The target is large ribosomal subunit protein uL18.

Target sequence: MGAESSGNRRIKRKMRVRKRVKGSSERPRLCVFRSAKHIYAQLIDDTKGQTLVAVSSLSKDLASDIAGNGGNKKGAAVVGKAIGAAALAKGIKRISFDRNGFLYHGRVESLSKAARESGLQF

Starting minibinder sequence: METEEELIERFENFVRMLAFYVNALQGEGDENIIEELKKEIRSKLPKMSEEERELIRKLLKTKDVEEAKELRKKIKKVSRRNLEEALNQ

In silico complex, binder last:
Amino acid sequence: MGAESSGNRRIKRKMRVRKRVKGSSERPRLCVFRSAKHIYAQLIDDTKGQTLVAVSSLSKDLASDIAGNGGNKKGAAVVGKAIGAAALAKGIKRISFDRNGFLYHGRVESLSKAARESGLQF
Amino acid sequence: METEEELIERFENFVRMLAFYVNALQGEGDENIIEELKKEIRSKLPKMSEEERELIRKLLKTKDVEEAKELRKKIKKVSRRNLEEALNQ
């Protein structure tokens, strides 16, 4: 009956360990997306379905600091610092970090460390 | 030739990219970031099925956040089905 393929079993295993994080106005959700050349970060208030802050390695204000490093740990740290600064400017100090992309931990880890060092609590 | 792990990784990255795009539409998303995410999504179209491409083109045209959310769900469902089929070969 419904025999599972090896591919379907691999997908189910990976999806099973996924942790769900929800953000609020008091403690928004910090999420991250990585492409080959760029990294993006968003702070989301899930109670309002609203994105409060968005920063990326493509942001014009970060161009000199990124200096072509959008695809590596250096650029990730720049984006992490920038989203931390932008959040603090809006009075957001507490966040919940969404680790849904565990396969690319290096750049995500650099971003999160920089955000924490900027003053974000998580 | 992509390994099974690379296929799964590509699917998950694509799903995250779609989520980021829709999230950018629903708030104080920077229009520059929205346009860059559109470029990222368009760059993936050659590797997609025709069914996926049609839905993705609709997603990139709409500014209606609720429609975008529904299209994202449909795209994820089609993309997951295609991944499962590829891993069964």
């Amino acid at each position: 009956m419904g025999a599972e393929s090896s591919g379907n079993r691999r997908i189910k295993r990976k999806m099973r360990v996924r942790k769900r994080v929800k953000g609020s106005s008091e403690r928004p959700r910090l999420c991250v997306f990585r492409s080959a050349k760029h990294i993006y970060a968003q702070l989301i208030d899930d109670t309002k379905g609203q994105t409060l802050v968005a920063v990326s390695s493509l942001s014009k204000d970060l161009a000199s600091d990124i200096a072509g490093n959008g695809g590596n740990k250096k650029g990730a740290a720049v984006v992490g610092k920038a989203i931390g600064a932008a959040a603090l400017a809006k009075g957001i100090k507490r966040i919940s970090f969404d680790r849904n992309g565990f396969l690319y931990h290096g750049r995500v880890e650099s971003l999160s460390k920089a955000a924490r060092e900027s003053g974000l609590q998580f | 030739m992509e390994t099974e792990e690379e296929l799964i990784e590509r699917f998950e990255n694509f799903v995250r990219m779609l989520a980021f795009y829709v999230n950018a539409l629903q708030g104080e998303g920077d229009e520059n970031i929205i346009e860059e995410l559109k470029k990222e999504i368009r760059s993936k179209l050659p590797k997609m099925s025709e069914e996926e491409r049609e839905l993705i083109r609709k997603l990139l045209k709409t500014k209606d956040v609720e429609e975008a959310k529904e299209l994202r769900k449909k795209i994820k469902k089609v993309s997951r089905r295609n991944l499962e089929e590829a891993l069964n070969q």

All structures and binding effects here are computed estimates that still need testing by experiment.

Binder Ile33 rests against target Tyr40, Ala54, Val55 and Ser56, and binder Glu36 against target Leu58. Are I33Q and E36V together predicted to give the target a stronger partner than the starting design?

Result: Yes, a stronger one, and both mutations carry forward. Gln33 keeps Tyr40 and hydrogen-bonds to target Gln42 and the Val55 backbone, while Val36 touches Tyr40 and Leu58. Either the polar bonds or the added nonpolar contact could be responsible.

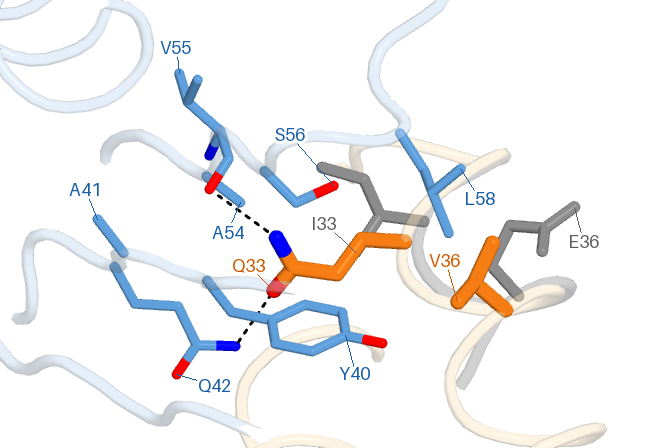
I33Q and E36V, with old side chains gray, new ones orange, and target residues including Tyr40, Gln42 and Leu58 blue. Here and below, any dashes link polar atoms that lie close in one sampled model; the text goes by what most predictions agree on, which may be fewer bonds.

Binder Glu12 grazes target Met15 and Arg18, while binder Phe20 lies across target strand residues Cys31 to Phe33 and Tyr40 to Gln42. Is it true that E12Q with F20L would leave binding unaffected?

Result: No, predicted binding drops sharply against the best design so far, and no reliable bound arrangement emerges. Losing the broad aromatic contact is a plausible cause, though E12Q may contribute.

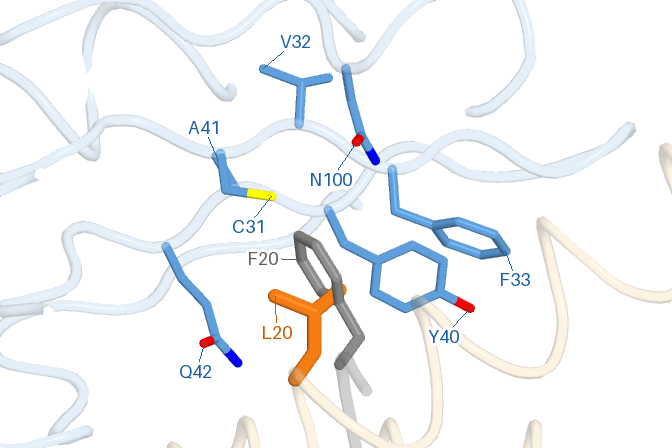
F20L beside target Phe33, Tyr40 and Gln42.

Val36, in the binder's second helix, touches target Tyr40 and Leu58. Is predicted binding preserved, improved or reduced following V36D?

Result: Preserved, and Val36 stays. Aspartate reaches the same residues, suggesting that this position does not require a nonpolar side chain.

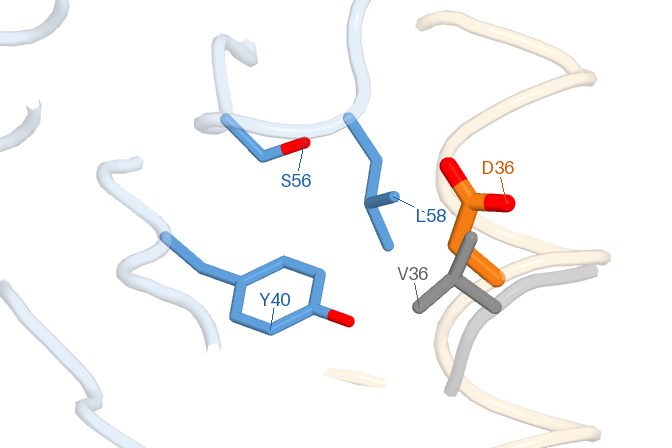
V36D beside target Tyr40 and Leu58.

Binder Leu37 leans on target Tyr40. In the model, does L37Y tighten or loosen the complex?

Result: It loosens the complex. Tyr37 keeps Tyr40 and hydrogen-bonds to target Gln42, but the binder shifts, and its Phe20 backbone and Asn23 lose their own bonds to Gln42. The larger ring probably fits only at its neighbors' expense.

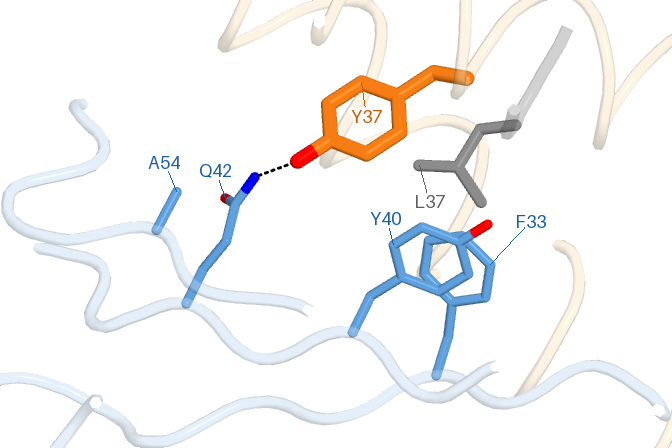
L37Y near target Phe33, Tyr40 and Gln42.

Binder Val36 and Leu37 both meet target Tyr40, with Val36 also on target Leu58. How does V36F plus L37E rate: helps, hurts or neutral?

Result: It hurts predicted binding badly. Both positions keep their contacts and Phe36 adds target His38, but hydrogen bonds vanish from binder Gln33 to target Gln42 and from binder Glu40 to target Ser35 and Tyr40. Bulk, charge or both may disturb this patch.

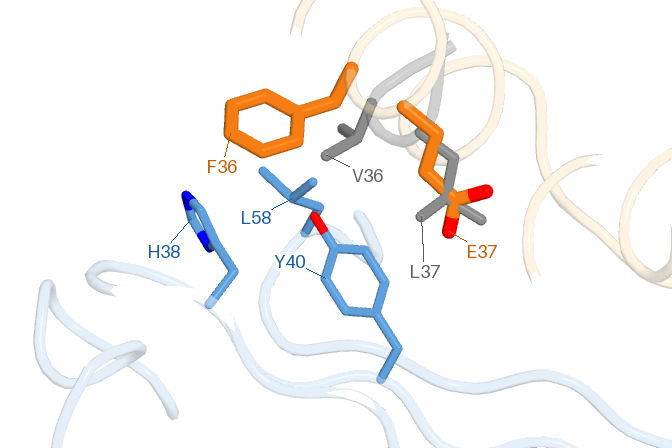
V36F and L37E with target His38, Tyr40 and Leu58.

Glu84, in the binder's fourth helix, only brushes target Asn8. What is E84N likely to do to binding?

Result: Likely nothing, by prediction, so Glu84 stays. Asn84 makes no lasting target contact, and there was apparently little to lose.

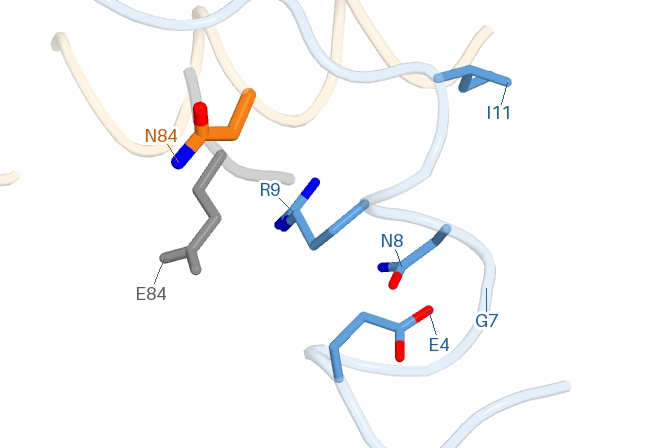
E84N near target Asn8 and Ile11.

Binder Gln33 touches target Tyr40 and hydrogen-bonds to target Gln42 and the Val55 backbone. Does the reversal Q33I give the target a stronger partner than the best design so far?

Result: No, a weaker one in the model. Ile33 touches target Tyr40 and Ser56, but its side chain cannot hydrogen-bond, and binder Val36 loses Tyr40. This isolates a benefit from glutamine, plausibly through its amide.

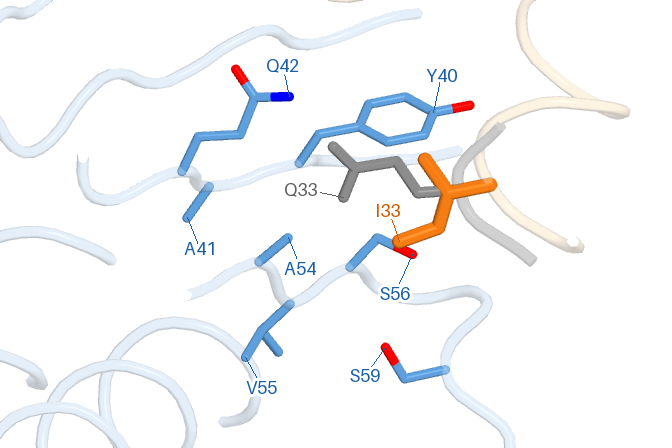
Q33I among target Tyr40, Gln42, Val55 and Ser56.

Asn13, in the binder's first helix, skims target Phe33 and Phe102. Would N13T leave binding unaffected?

Result: No, computed binding drops. Thr13 settles against Phe33, while binder Val36 loses target Tyr40. Threonine's branch next to the backbone suits helices poorly, which might outweigh the added contact.

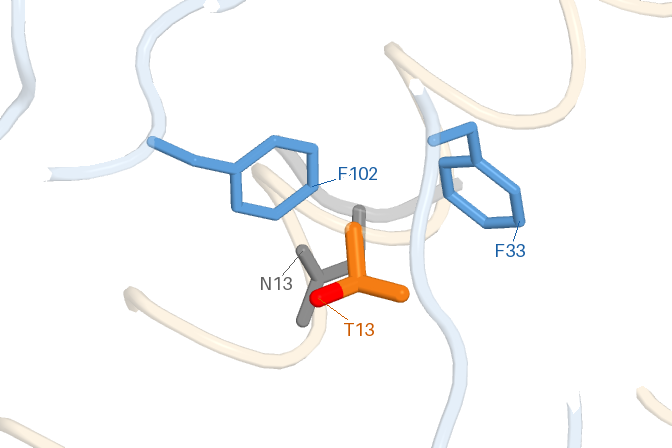
N13T beside target Phe33 and Phe102.

Binder Gly27, in a loop, makes only slight contact with target Thr51. Is predicted binding preserved, improved or reduced following G27V?

Result: Improved, and this mutant becomes the best design so far. Val27 rests on target Thr51 and Ala54, and binder Gln26 and Lys69 gain hydrogen bonds to the target backbone at Thr51 and Gly49, respectively. Some contacts elsewhere lapse, but valine probably covers strand surface that glycine leaves bare.

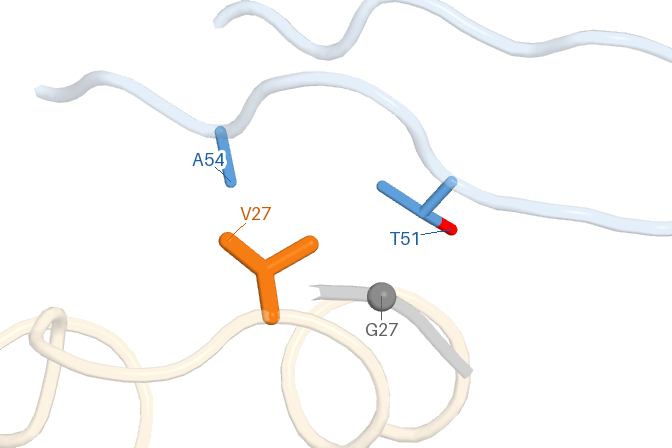
G27V beside target Thr51 and Ala54.

Binder Gln33 now contacts target Tyr40 and hydrogen-bonds to target Gln42, while binder Leu83 lies against target Ile11. In the model, does Q33E with L83Y tighten or loosen the complex?

Result: It loosens the complex greatly. Glu33 keeps Tyr40 but loses the bond, and Tyr83 finds no stable target contact. Replacing a hydrogen-bond donor with a charge may be costly, as may losing the leucine contact; this mutant cannot separate them.

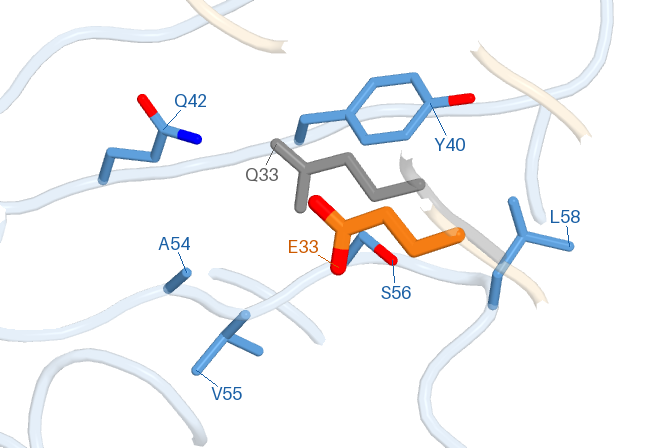
Q33E near target Tyr40 and Gln42.

Binder Arg16 lies along target Phe33 and Asn100. How does R16L rate: helps, hurts or neutral?

Result: Neutral for predicted binding, and Arg16 stays. Leucine touches the same residues, so arginine's hydrocarbon stretch may matter more here than its charge.

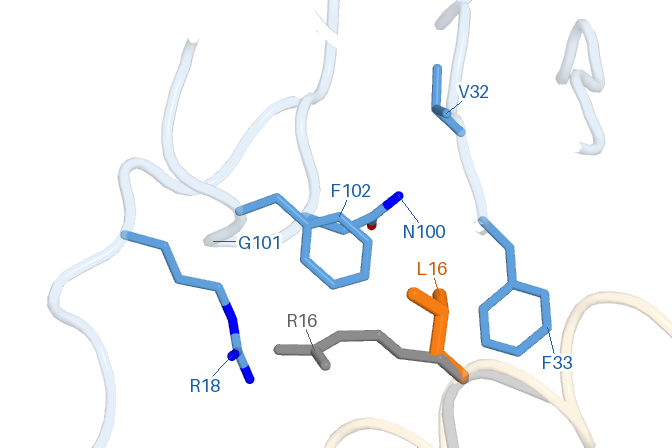
R16L with target Arg18, Phe33 and Asn100.

Binder loop residue Asp30 only just reaches target Ala54, Val55, Ser56 and Ser59. What is D30E likely to do to binding?

Result: Likely enhance it, by prediction, and the mutation carries forward. Glu30 sits against Ala54 and hydrogen-bonds to Ser59. The charge is unchanged, so the longer reach of glutamate probably explains the gain.

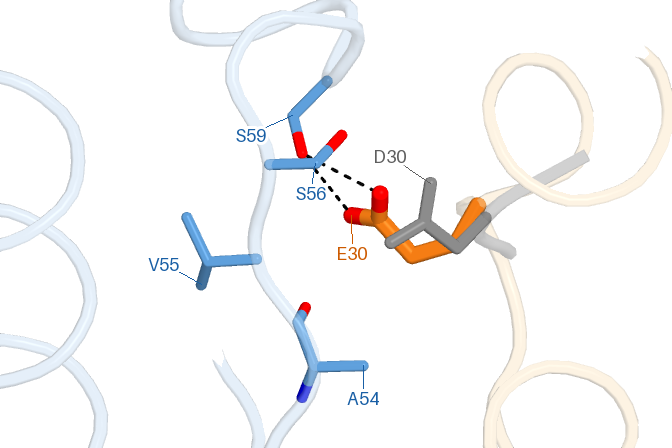
D30E beside target Ala54 and Ser59.

Binder Lys76 has no lasting contact with the target. Does K76W give the target a stronger partner than the best design so far?

Result: No, an equivalent one in the model, so Lys76 stays. Tryptophan also fails to engage, and its large ring presumably has nothing close enough to cover.

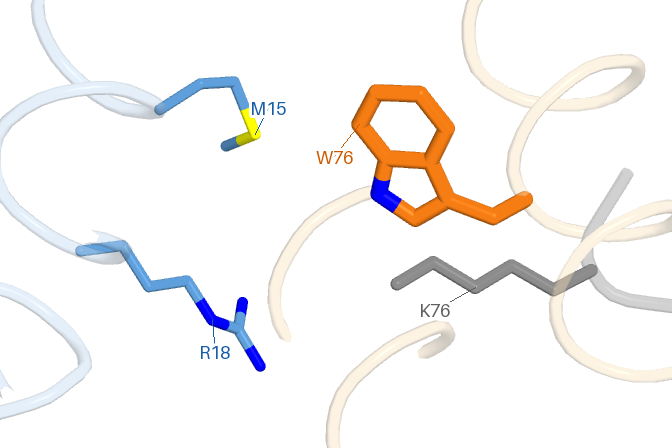
K76W with target Met15 and Arg18.

Binder Ala24 grazes target Gln42, and binder Leu83 has no consistent target contact in this comparison. Is it true that A24N with L83Y would leave binding unaffected?

Result: No, predicted binding falls steeply. Asn24 hydrogen-bonds to Gln42, Tyr83 brushes target Met15, and binder Lys76 comes near the likewise positive target Arg20. Crowding or repulsion may contribute. Both mutants containing L83Y fare badly, but neither tests it alone.

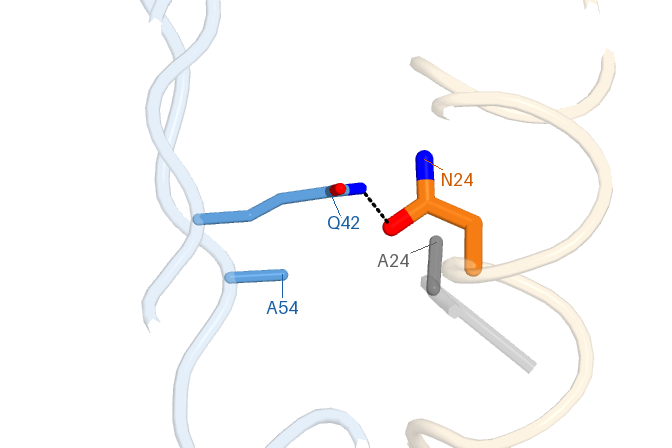
A24N beside target Gln42 and Ala54.

With Val27 and Glu30 in the binder, its Gln33 rests on target Tyr40 and Ser56. Is predicted binding preserved, improved or reduced following Q33I in this setting?

Result: Reduced. Ile33 touches the same residues, so local contacts do not explain the drop. The cost may be indirect: binder Asn23 loses target Ile44 and Thr51, and binder Asn32 loses target Leu58.

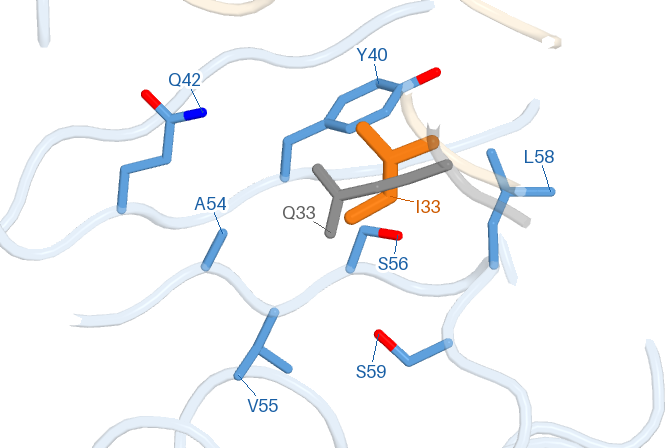
Q33I among target Tyr40, Ser56 and Leu58.

Val15, in the binder's first helix, makes no sustained target contact. In the model, does V15E tighten or loosen the complex?

Result: Neither; modelled binding is about the same, and Val15 stays. Glu15 forms no stable contact either, which probably explains why its charge is tolerated.

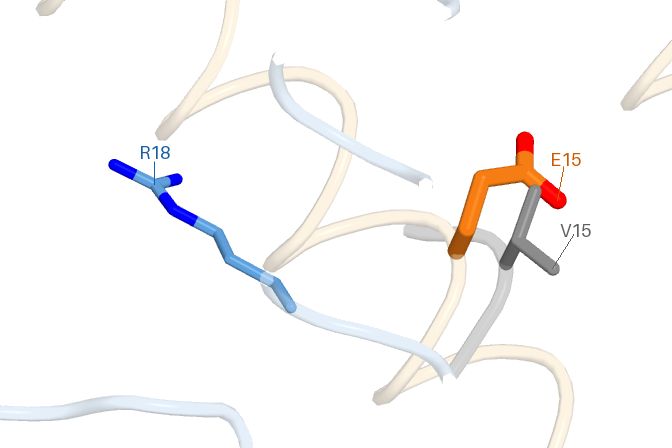
V15E with target Arg18.

Binder Asn13 lightly touches target Phe33. How does N13Y rate: helps, hurts or neutral?

Result: It helps predicted binding and carries forward. Tyr13 lies against Phe33, binder Glu12 gains target Met15, and binder Arg16 hydrogen-bonds to the target's Asn100 backbone. Threonine also reaches Phe33 yet does worse, so the benefit probably depends on an aromatic ring or a better fit to the helix.

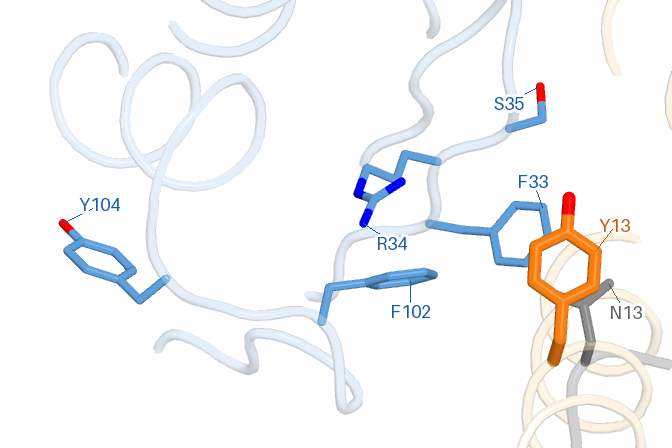
N13Y near target Phe33, Phe102 and Tyr104.

Binder Glu84 now rests against target Asn8 and Ile11. What is E84F likely to do to binding?

Result: Likely nothing, by prediction, and Glu84 stays. Phe84 adds target Lys12 and Met15, but binder Leu83 loses Ile11 and binder Leu87 loses target Gly7. The gains and losses may cancel.

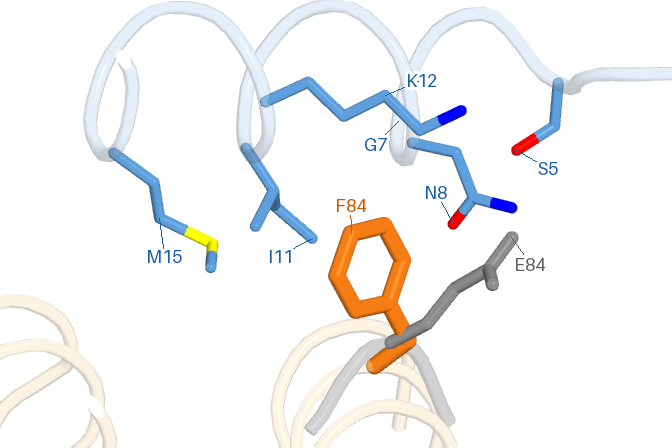
E84F along target Asn8, Ile11, Lys12 and Met15.

Binder Leu87 touches target Gly7 and Ile11, and its backbone hydrogen-bonds to target Arg10. Does L87F give the target a stronger partner than the best design so far?

Result: No, an equivalent one in the model, so Leu87 stays. Phe87 keeps those contacts and also leans on Arg10, suggesting that leucine already covers the useful surface.

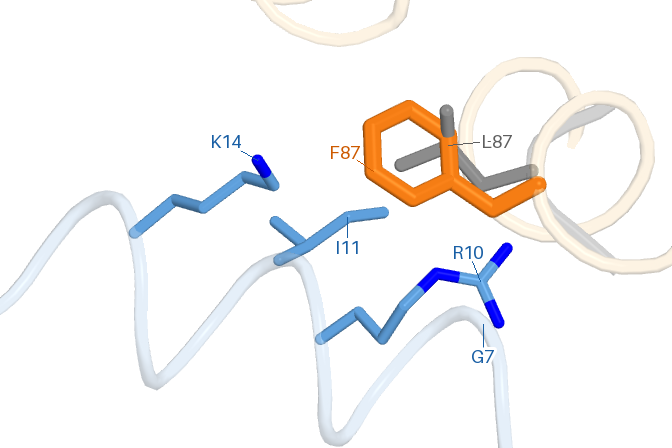
L87F beside target Gly7, Arg10 and Ile11.

The best design overall carries N13Y, G27V, D30E, I33Q and E36V. It is predicted to bind far better than the starting design, with a confidently modelled interface.

Final sequence: METEEELIERFEYFVRMLAFYVNALQVEGEENQIEVLKKEIRSKLPKMSEEERELIRKLLKTKDVEEAKELRKKIKKVSRRNLEEALNQ

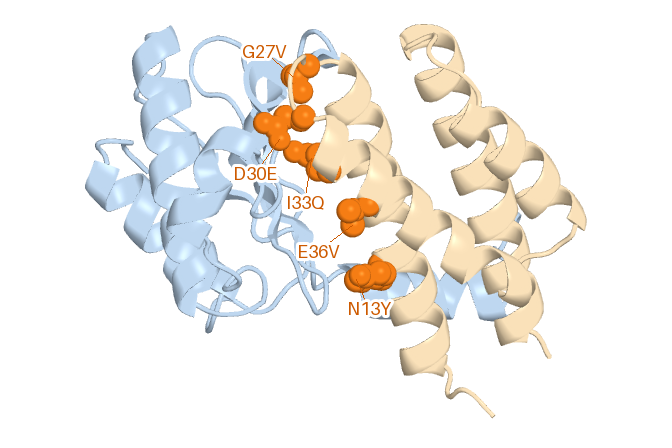
The final complex, with the target pale blue, the binder pale orange, and side chains that differ from the start as orange spheres.

The predictions favor a binder that covers the target's strands around Phe33, Tyr40 and Gln42. On the binder, that means aromatic rings at 13 and probably 20, leucine at 37, and glutamine rather than isoleucine at 33. In the binder's loop, they favor a compact nonpolar Val27 against target Thr51 and Ala54, and Glu30, long enough to reach target Ser59.

Other binder positions are more permissive. Position 16 accepts arginine or leucine, and 36 accepts valine or aspartate. Positions 84 and 87 meet the target helix around Ile11 but gain nothing from phenylalanine, and the mutations at 15 and 76 make little difference.

The predictions argue against threonine at binder position 13 and tyrosine at 37. The largest computed losses come from E12Q with F20L, V36F with L37E, and L83Y with either Q33E or A24N, although the blame within each pair is unresolved. An added contact appears most useful when the binder's existing hold around target Tyr40 and Gln42 largely survives.